The target is holo-[acyl-carrier-protein] synthase from Erythrobacter litoralis.

Target sequence: MIIGLGSDLCNIERIQNSLDRFGERFENRVFTEIERAKARRRPFTIAGTYAKRFAAKEAFSKAVGTGFRRGVFMKDIGVVNARSGAPTLALTGGAAIRLAELLPDGHEASIHLTLTDDHPWAQAFVIIEAHRI

Starting binder sequence: MSIIDFLLATLKILARIFKENEKNISKESLKLFQEGLDILDKIFKEFFESKDDSKVDEFKRERRKLRRDLKKAA

Co-folded model of the target and the binder:
């Protein structure tokens, strides 16, 4: 069953401006170590890579119905790749707690993440599926 | 991936989850499927309302099928 979903549209140039103005302070506040390593691997596309991850965090916050309140921080919502290579989310801290609150007893969650960056826009769509164990 | 590939991939995920659960779908989950389709429609209209493309045609067909199936489940 689906227990939450959300999407977000992020302007890549807005992310570039934040990088230009705040540098590592912006990167460290918003992105995980894995996300920063991924983005820095290809410096020419760094703003697009970050914009997709920013959109994914926003989409997740909508999917769980809280936004970035009640202990849910952007760093708690990390974009990672599954063994298949498909993007997904790794949750820690308040984000993990919030997902557990939504999850029915005897269920586990699957997070489906779709991403695109078609300049100047990055988009993310998050679908939270619950499966009976 | 392109925006049309993004729309197609997301729609196929929704359709698969619906198919796996259609016999035991809750009203709450059904509303979320409908909300998901409405979001996809808004993105599609913003980028593709007048375009003629085989992937655009595929998206329109799959969307129409899922909306029909959701209406039957309501």
């Amino acid at each position: 069953m689906i227990i939450g979903l959300g999407s977000d549209l992020c302007n890549i140039e807005r992310i570039q401006n934040s990088l230009d103005r705040f540098g590592e302070r912006f990167e460290n506040r918003v992105f995980t170590e894995i996300e920063r390593a991924k983005a820095r691997r290809r410096p020419f596309t760094i703003a697009g890579t970050y914009a997709k991850r920013f959109a994914a965090k926003e989409a997740f916050s909508k999917a769980v119905g809280t936004g970035f309140r009640r202990g849910v921080f952007m760093k708690d919502i990390g974009v990672v790749n599954a063994r298949s290579g498909a993007p997904t989310l790794a949750l820690t801290g308040g984000a993990a707690i919030r997902l557990a609150e939504l999850l029915p007893d005897g269920h586990e969650a699957s997070i489906h993440l779709t991403l695109t960056d078609d300049h100047p826009w990055a988009q993310a769509f998050v679908i939270i599926e619950a499966h009976r164990i | 991936m392109s925006i049309i590939d993004f729309l197609l991939a997301t729609l196929k995920i929704l359709a698969r989850i619906f198919k796996e659960n259609e016999k035991n779908i809750s009203k709450e989950s059904l509303k979320l499927f409908q909300e998901g389709l409405d979001i996809l429609d808004k993105i599609f209209k913003e980028f593709f309302e007048s375009k003629d493309d085989s992937k655009v045609d595929e998206f329109k067909r799959e969307r129409r099928k899922l909306r029909r199936d959701l209406k039957k489940a309501a």

Nothing here was measured in a lab: every structure is predicted, and every effect is judged by a model's score for the interface.

What does L14A + L40F do to the starting binder, the first parent sequence? L14, in the binder's first helix, rests on target I127, and L40, in the second, on target F125.

Prediction: Computed binding goes down sharply, and neither edit is kept. A14 only grazes target I127 and binder I13 loses its packing there, while F40 still meets target F125. Thinner hydrophobic cover over I127 is a likely cause, though the bulkier F40 may contribute.

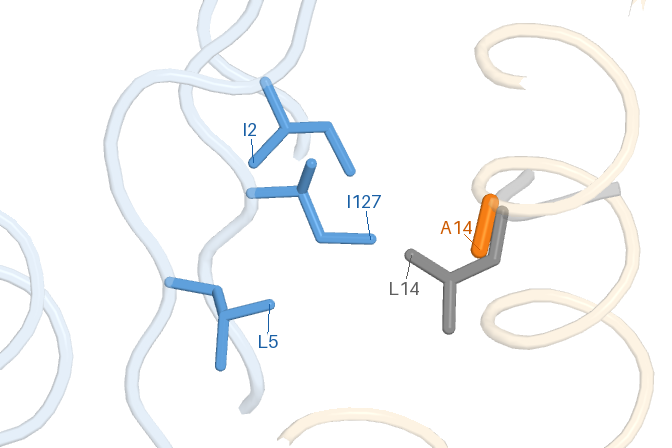
Binder edit L14A near target I2, L5 and I127, with the old side chain gray, the new one orange and target residues blue. Only one of the repeated predictions is pictured each time, with dashes for its possible hydrogen bonds; the text follows the consensus of the predictions, so the two can differ.

How does I17H + L32I compare with the parent sequence? I17, in the first helix, touches target I2 and E129, while L32, in the second, lies against target strand residues I2, I3 and L5.

Prediction: This candidate is far inferior by the score and is dropped. The model cannot place it reliably, so there are no contacts to interpret. Polar histidine may suit the surface around target I2 poorly, and isoleucine's different branching could also matter.

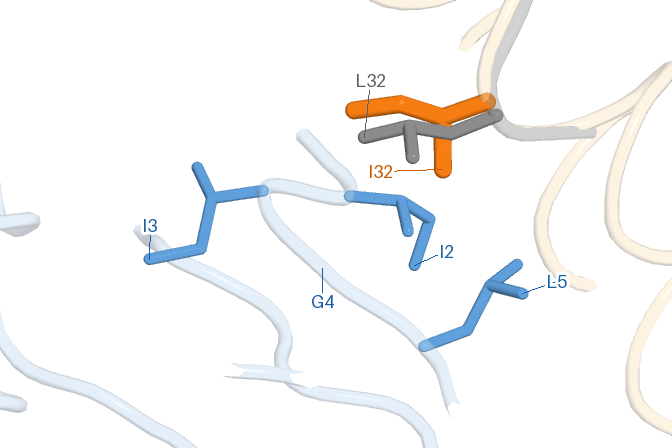
Binder edit L32I beside target I2, I3, G4 and L5.

What follows from F6H + F33E? F6, in the first helix, spreads across target T114, L115, T116, Q123, A124 and F125; F33, in the second, contacts target I2.

Prediction: The pair is predicted to weaken binding and is discarded. H6 retains most of those neighbours and hydrogen-bonds to target T114, but loses F125. E33 still touches target I2, binder R16 gains a hydrogen bond to target H112, and binder I17 reaches target M1. The new bonds apparently do not repay the loss of two hydrophobic rings.

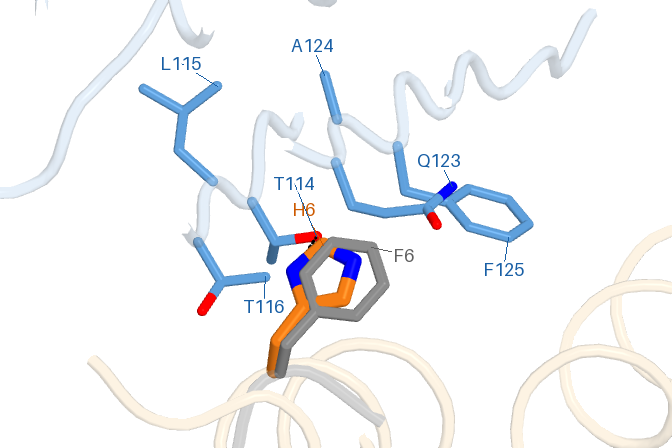
Binder edit F6H among target T114, T116, Q123 and F125.

How does E20I + L32G fare? E20, in the first helix, sits near the similarly negative target E129, and L32 covers target I2, I3 and L5.

Prediction: Computed binding falls steeply, so the parent sequence stays. I20 finds no lasting partner, and G32 hardly reaches the target. Despite some new packing elsewhere, binder N21 and S29 lose their hydrogen bonds to the backbone of target M1 and I2. Glycine removes a side chain and tends to loosen helices, which probably outweighs any relief of charge repulsion.

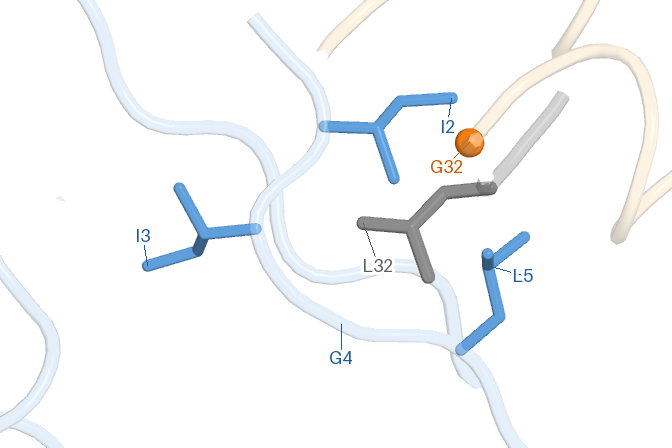
Binder edit L32G next to target I2, I3, G4 and L5.

What is the effect of I3M + I17L? Binder I3, at the start of the first helix, touches target D118, and I17 meets target I2 and E129.

Prediction: This candidate is superior by the score and becomes the parent sequence. M3 lies against target T116, D118 and Q123 and makes a backbone hydrogen bond to D118. L17 contacts target I2 and H112. Binder I43 gains target Q123, although I13 and L14 lose their packing against target I127. Methionine's flexible reach and leucine's preference for helices could both help.

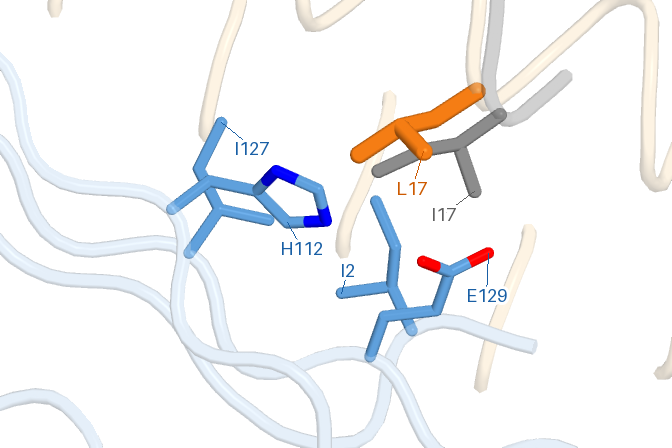
Binder edit I17L with target I2, H112, I127 and E129.

What happens with S2K + L17H? S2, in the binder's opening loop, only brushes target T116 and D118, while L17 rests against target I2 and H112.

Prediction: The edits are predicted to weaken binding greatly and are not kept. K2 remains peripheral. H17 hydrogen-bonds to target H112 and E129 but leaves I2, suggesting that hydrophobic contact is worth more here than added polar bonds.

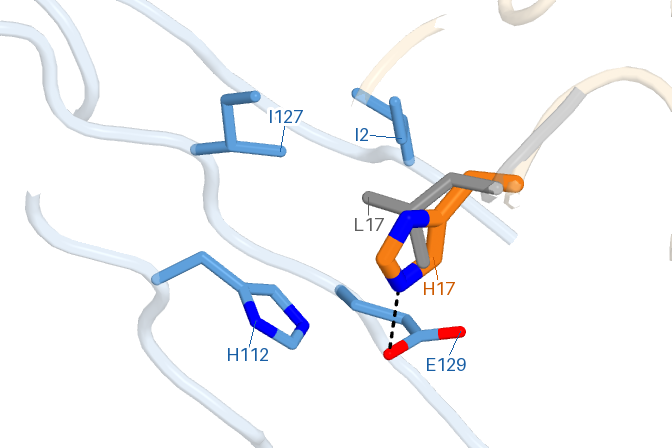
Binder edit L17H near target I2, H112, I127 and E129.

Where does L32V + F47R leave the design? In the current parent sequence, L32 contacts target I2, I3 and G4, and F47, late in the second helix, leans on target W121.

Prediction: Computed binding is essentially unchanged, and the parent sequence is retained. V32 touches target I2, G4 and L5, and R47 still lies against target W121, though binder I43 leaves target Q123. A smaller hydrophobic residue seems sufficient at position 32, which casts more suspicion on histidine in the earlier I17H + L32I.

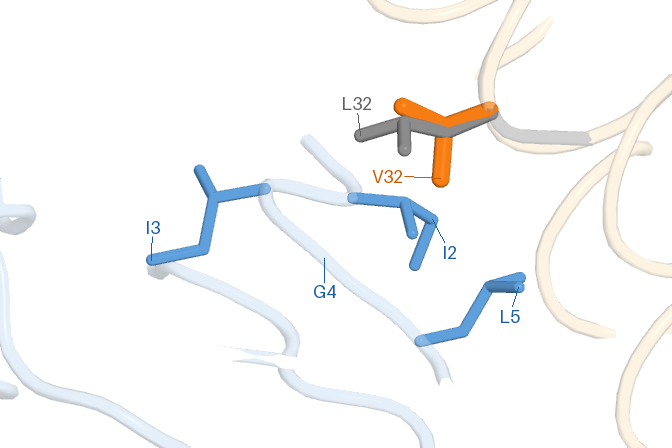
Binder edit L32V alongside target I2, I3, G4 and L5.

How does the binder respond to A9T + F47M? A9, in the first helix, just reaches target T114, and F47 contacts target W121.

Prediction: The candidate is about level by the score and is not adopted. T9 settles against target T114, M47 has no stable partner, and binder I43 again leaves target Q123. Either the W121 contact matters little or the gain at T114 offsets the losses.

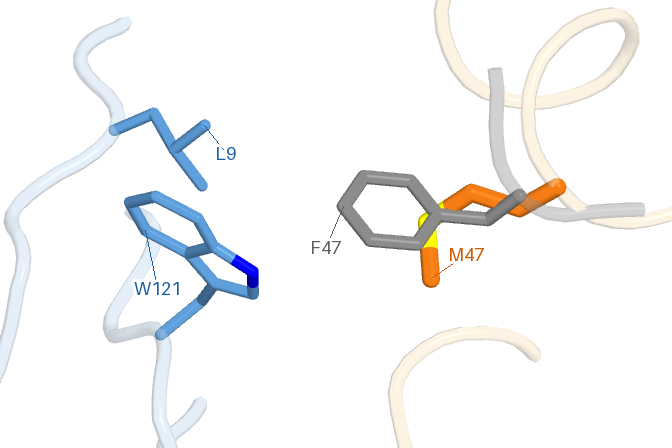
Binder edit F47M with target L9 and W121.

What comes of N21E + F44N? N21, near the end of the first helix, hydrogen-bonds to the backbone of target M1; F44, in the second, has no consistent target contact.

Prediction: Computed binding goes up, and both edits enter the parent sequence. E21 lies against target M1 and hydrogen-bonds to the backbone of I2, a bond that binder S29 gives up. Binder L14 regains target I127, while N44 stays off the target. Glutamate's extra length may suit this strand end, though an indirect effect of F44N cannot be excluded.

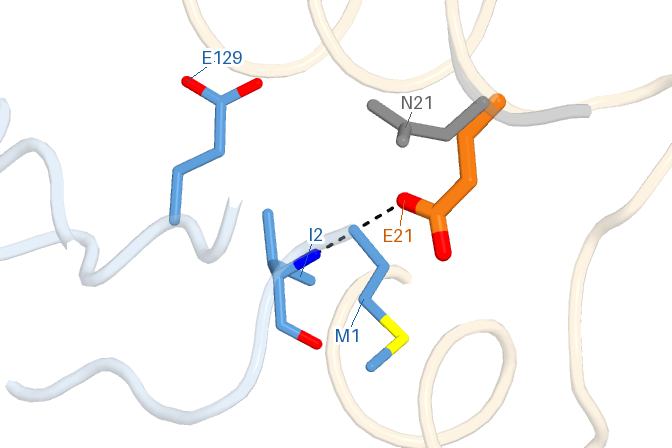
Binder edit N21E beside target M1, I2 and E129.

What does E22K + F33Y bring? E22, in the first helix, makes no lasting contact with the target, and F33 touches target I2.

Prediction: Modelled binding holds about steady, and neither edit is carried forward. Y33 keeps the contact with target I2, and K22 remains unengaged. Tyrosine presumably offers much the same ring surface as phenylalanine.

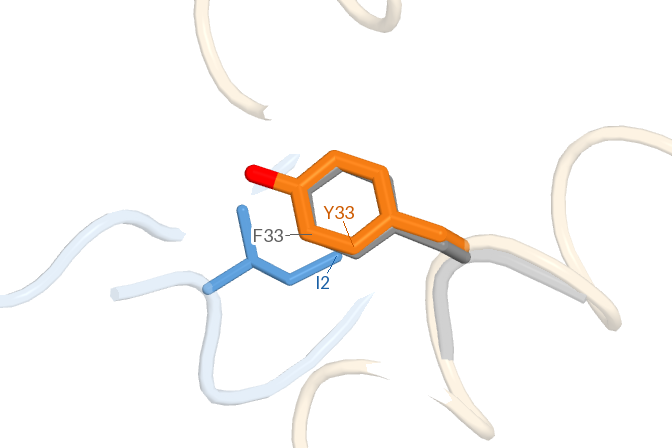
Binder edit F33Y next to target I2.

And what of F33Y + K42E? F33 again starts against target I2, while K42, in the second helix, has no regular target partner.

Prediction: The score shows little difference, so the parent sequence stands. Y33 touches target I2, E42 stays clear of the target, and binder S29 recovers its hydrogen bond to the I2 backbone. Both this charge reversal and the previous one appear tolerated, probably because they lie outside the contact surface.

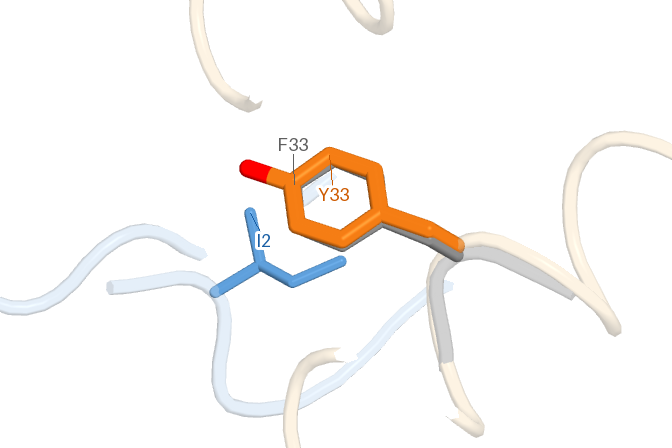
Binder edit F33Y shown with target I2.

How does G36Y + F47K turn out? G36, midway along the second helix, is in faint contact with target L5 and F125, and F47 now touches target L9 and W121.

Prediction: Far inferior by the score, this candidate is set aside. No dependable bound arrangement emerges. Since position 47 accepted arginine and methionine, the likelier problem is tyrosine crowding the space where glycine approaches the target.

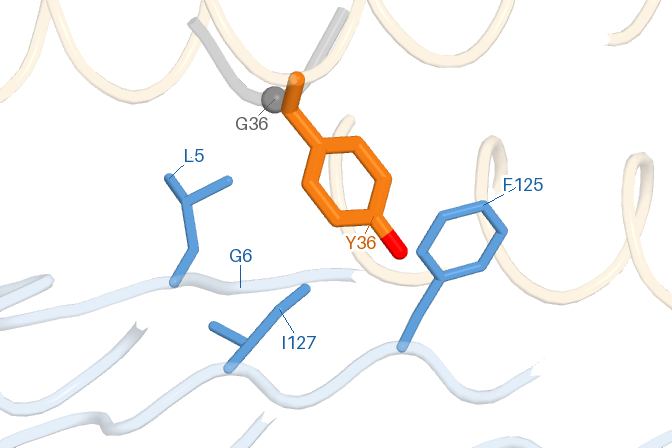
Binder edit G36Y among target L5, G6, F125 and I127.

What results from F6K + L17V? F6 spans target T114 to T116 and Q123 to F125, and L17 contacts target I2 and H112.

Prediction: Computed binding drops heavily, and the edits are discarded. The modelled placement is too uncertain to reveal contacts. Burying lysine's charge in place of a ring would probably be costly, and valine is shorter and less favourable in a helix than leucine.

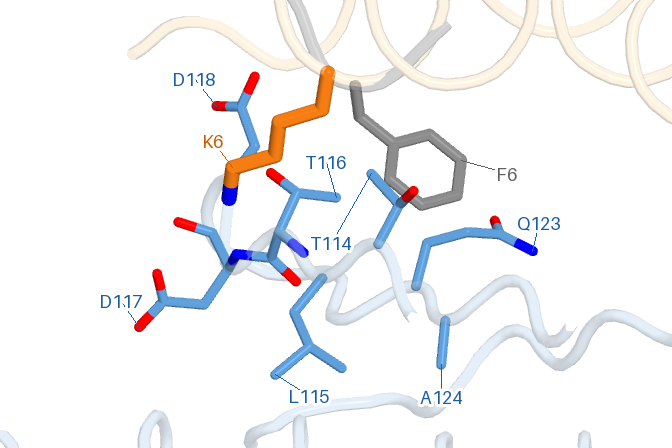
Binder edit F6K, overlaid on the parent sequence's pose, near target T114, T116, D118 and Q123.

What does F6E + I43V change? F6 occupies the patch around target T114, T116 and F125, and I43, in the second helix, touches target Q123.

Prediction: This pair is predicted to weaken binding severely and is dropped. E6 retains only target T116, while V43 still meets Q123. Binder M1 and M3 also lose their backbone hydrogen bonds to target T116 and D118. The pattern suggests that the F6 ring helps seat the whole beginning of the binder.

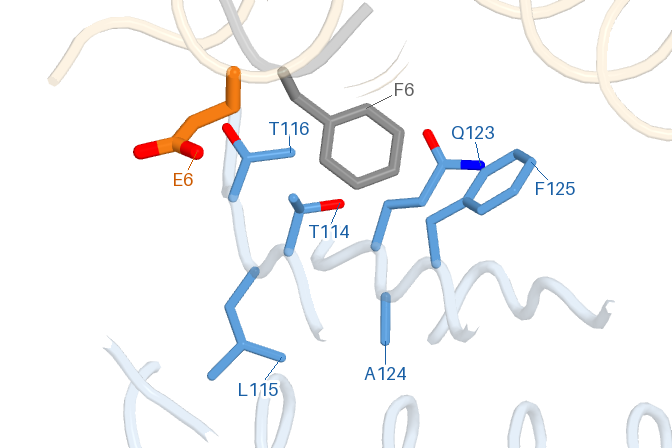
Binder edit F6E with target T114, T116, Q123 and F125.

How does F6L + L40K compare? F6 bridges the target strands carrying T114 and F125, and L40 also rests on target F125.

Prediction: The candidate is greatly inferior by the score, leaving the parent sequence in place. It has no trustworthy docked structure, so contacts cannot explain the result. Leucine may lack the breadth of a ring, lysine may be unwelcome beside hydrophobic target F125, or both.

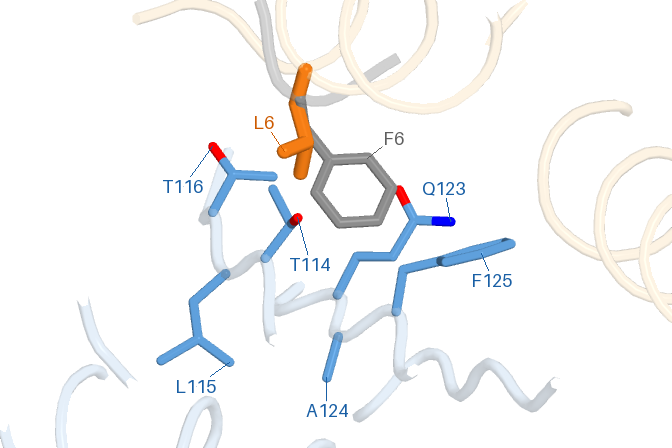
Binder edit F6L near target T114, T116, A124 and F125.

What is expected of S2D + R16M? S2 skims target T116 and D118, and R16, in the first helix, lightly touches target H112.

Prediction: Computed binding hardly moves, and the edits are not retained. D2 forms a backbone hydrogen bond to target T116, while M16 remains marginal at H112. Binder L17 gains target E129, and binder F47 loses target L9. Neither replaced side chain seems to carry much of the interface.

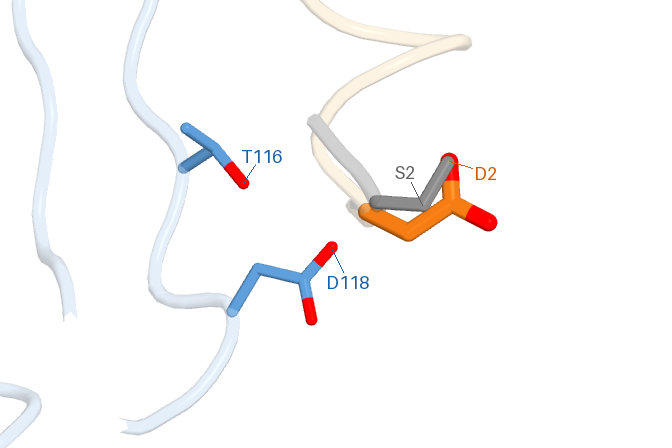
Binder edit S2D beside target T116 and D118.

How does S2P + L40M perform? S2 sits loosely by target T116 and D118, and L40 contacts target F125.

Prediction: It is roughly equal by the score, so the parent sequence continues. P2 is as loosely engaged as serine, and M40 preserves the contact with target F125. Binder E35 picks up target L5 as binder L14 leaves target I127. Methionine's hydrophobic chain appears to be an adequate substitute for leucine.

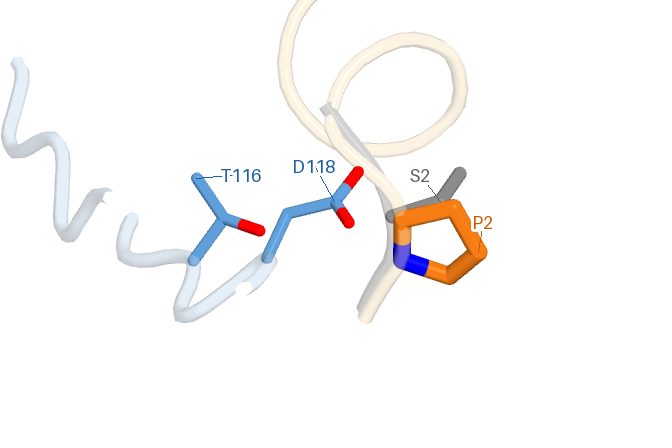
Binder edit S2P near target T116 and D118.

What follows from F6V + G36M? F6 covers target T114 to T116 and Q123 to F125, whereas G36 scarcely meets target L5 and F125.

Prediction: Computed binding goes down, and the candidate is not kept. V6 holds only target T114, T116 and F125, and binder M1 and M3 lose their packing against T116. M36 reaches target L5, F125 and I127, and binder L7 and I43 also gain F125. The added packing may fail to compensate for the missing ring, or M36 may itself shift the binder.

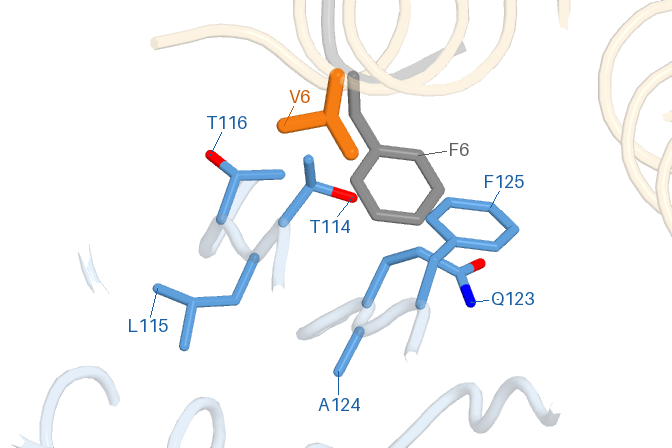
Binder edit F6V among target T114, T116, Q123 and F125.

What is the effect of M3F + L17W? M3 contacts target T116, D118 and Q123, with a backbone hydrogen bond to D118, and L17 touches target I2 and H112.

Prediction: The edits are predicted to weaken binding by a wide margin and are discarded. F3 adds target D117 and W121 but lacks the hydrogen bond. W17 lies against target H112, I127 and E129 and leaves I2, as histidine did. The large rings probably displace useful interactions even as they touch more of the target.

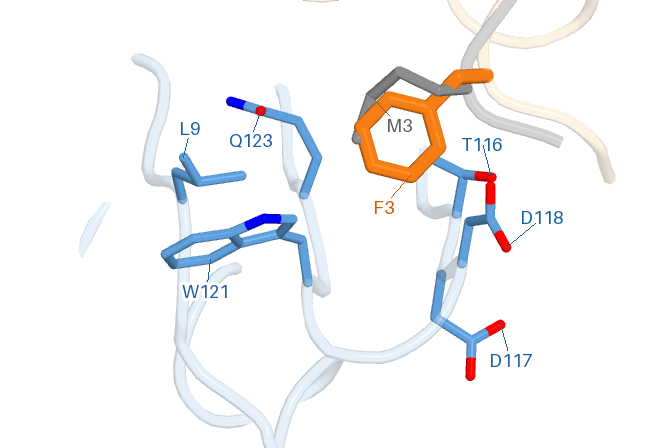
Binder edit M3F with target T116, D117, D118, W121 and Q123.

The best design overall carries I3M + I17L + N21E + F44N. Together these edits are predicted to strengthen binding greatly over the start, and the interface is modelled with confidence.

Final binder sequence: MSMIDFLLATLKILARLFKEEEKNISKESLKLFQEGLDILDKINKEFFESKDDSKVDEFKRERRKLRRDLKKAA

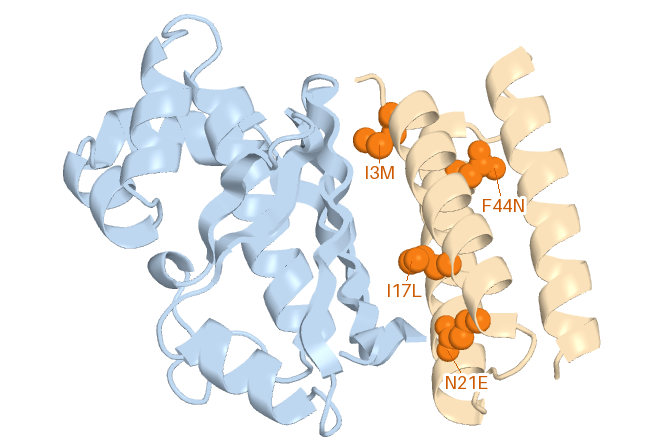
The whole final complex, with the target pale blue, the binder pale orange and side chains that differ from the start as orange spheres.

The predictions favor two helices laying hydrophobic side chains across the target's strands, although the paired edits make each single-position preference an inference. The clearest is for phenylalanine at binder position 6, bridging target T114 to T116 and Q123 to F125: every candidate replacing it was inferior by the score. Also favored are flexible methionine at 3 near target D118, leucine at 17 against target I2 and H112, and glutamate at 21 to hydrogen-bond with the target's I2 backbone.

Binder positions 32 and 40 appear to suit moderate hydrophobic side chains, with leucine or valine at 32 facing target I2 to L5, and leucine or methionine at 40 facing target F125. Position 33 accepts phenylalanine or tyrosine, while 2, 16, 22, 42 and 47 allow some variation. The predictions argue against charged or smaller residues at 6, histidine or tryptophan at 17, glycine at 32 and, less certainly, alanine at 14, bulk at 36 and lysine at 40.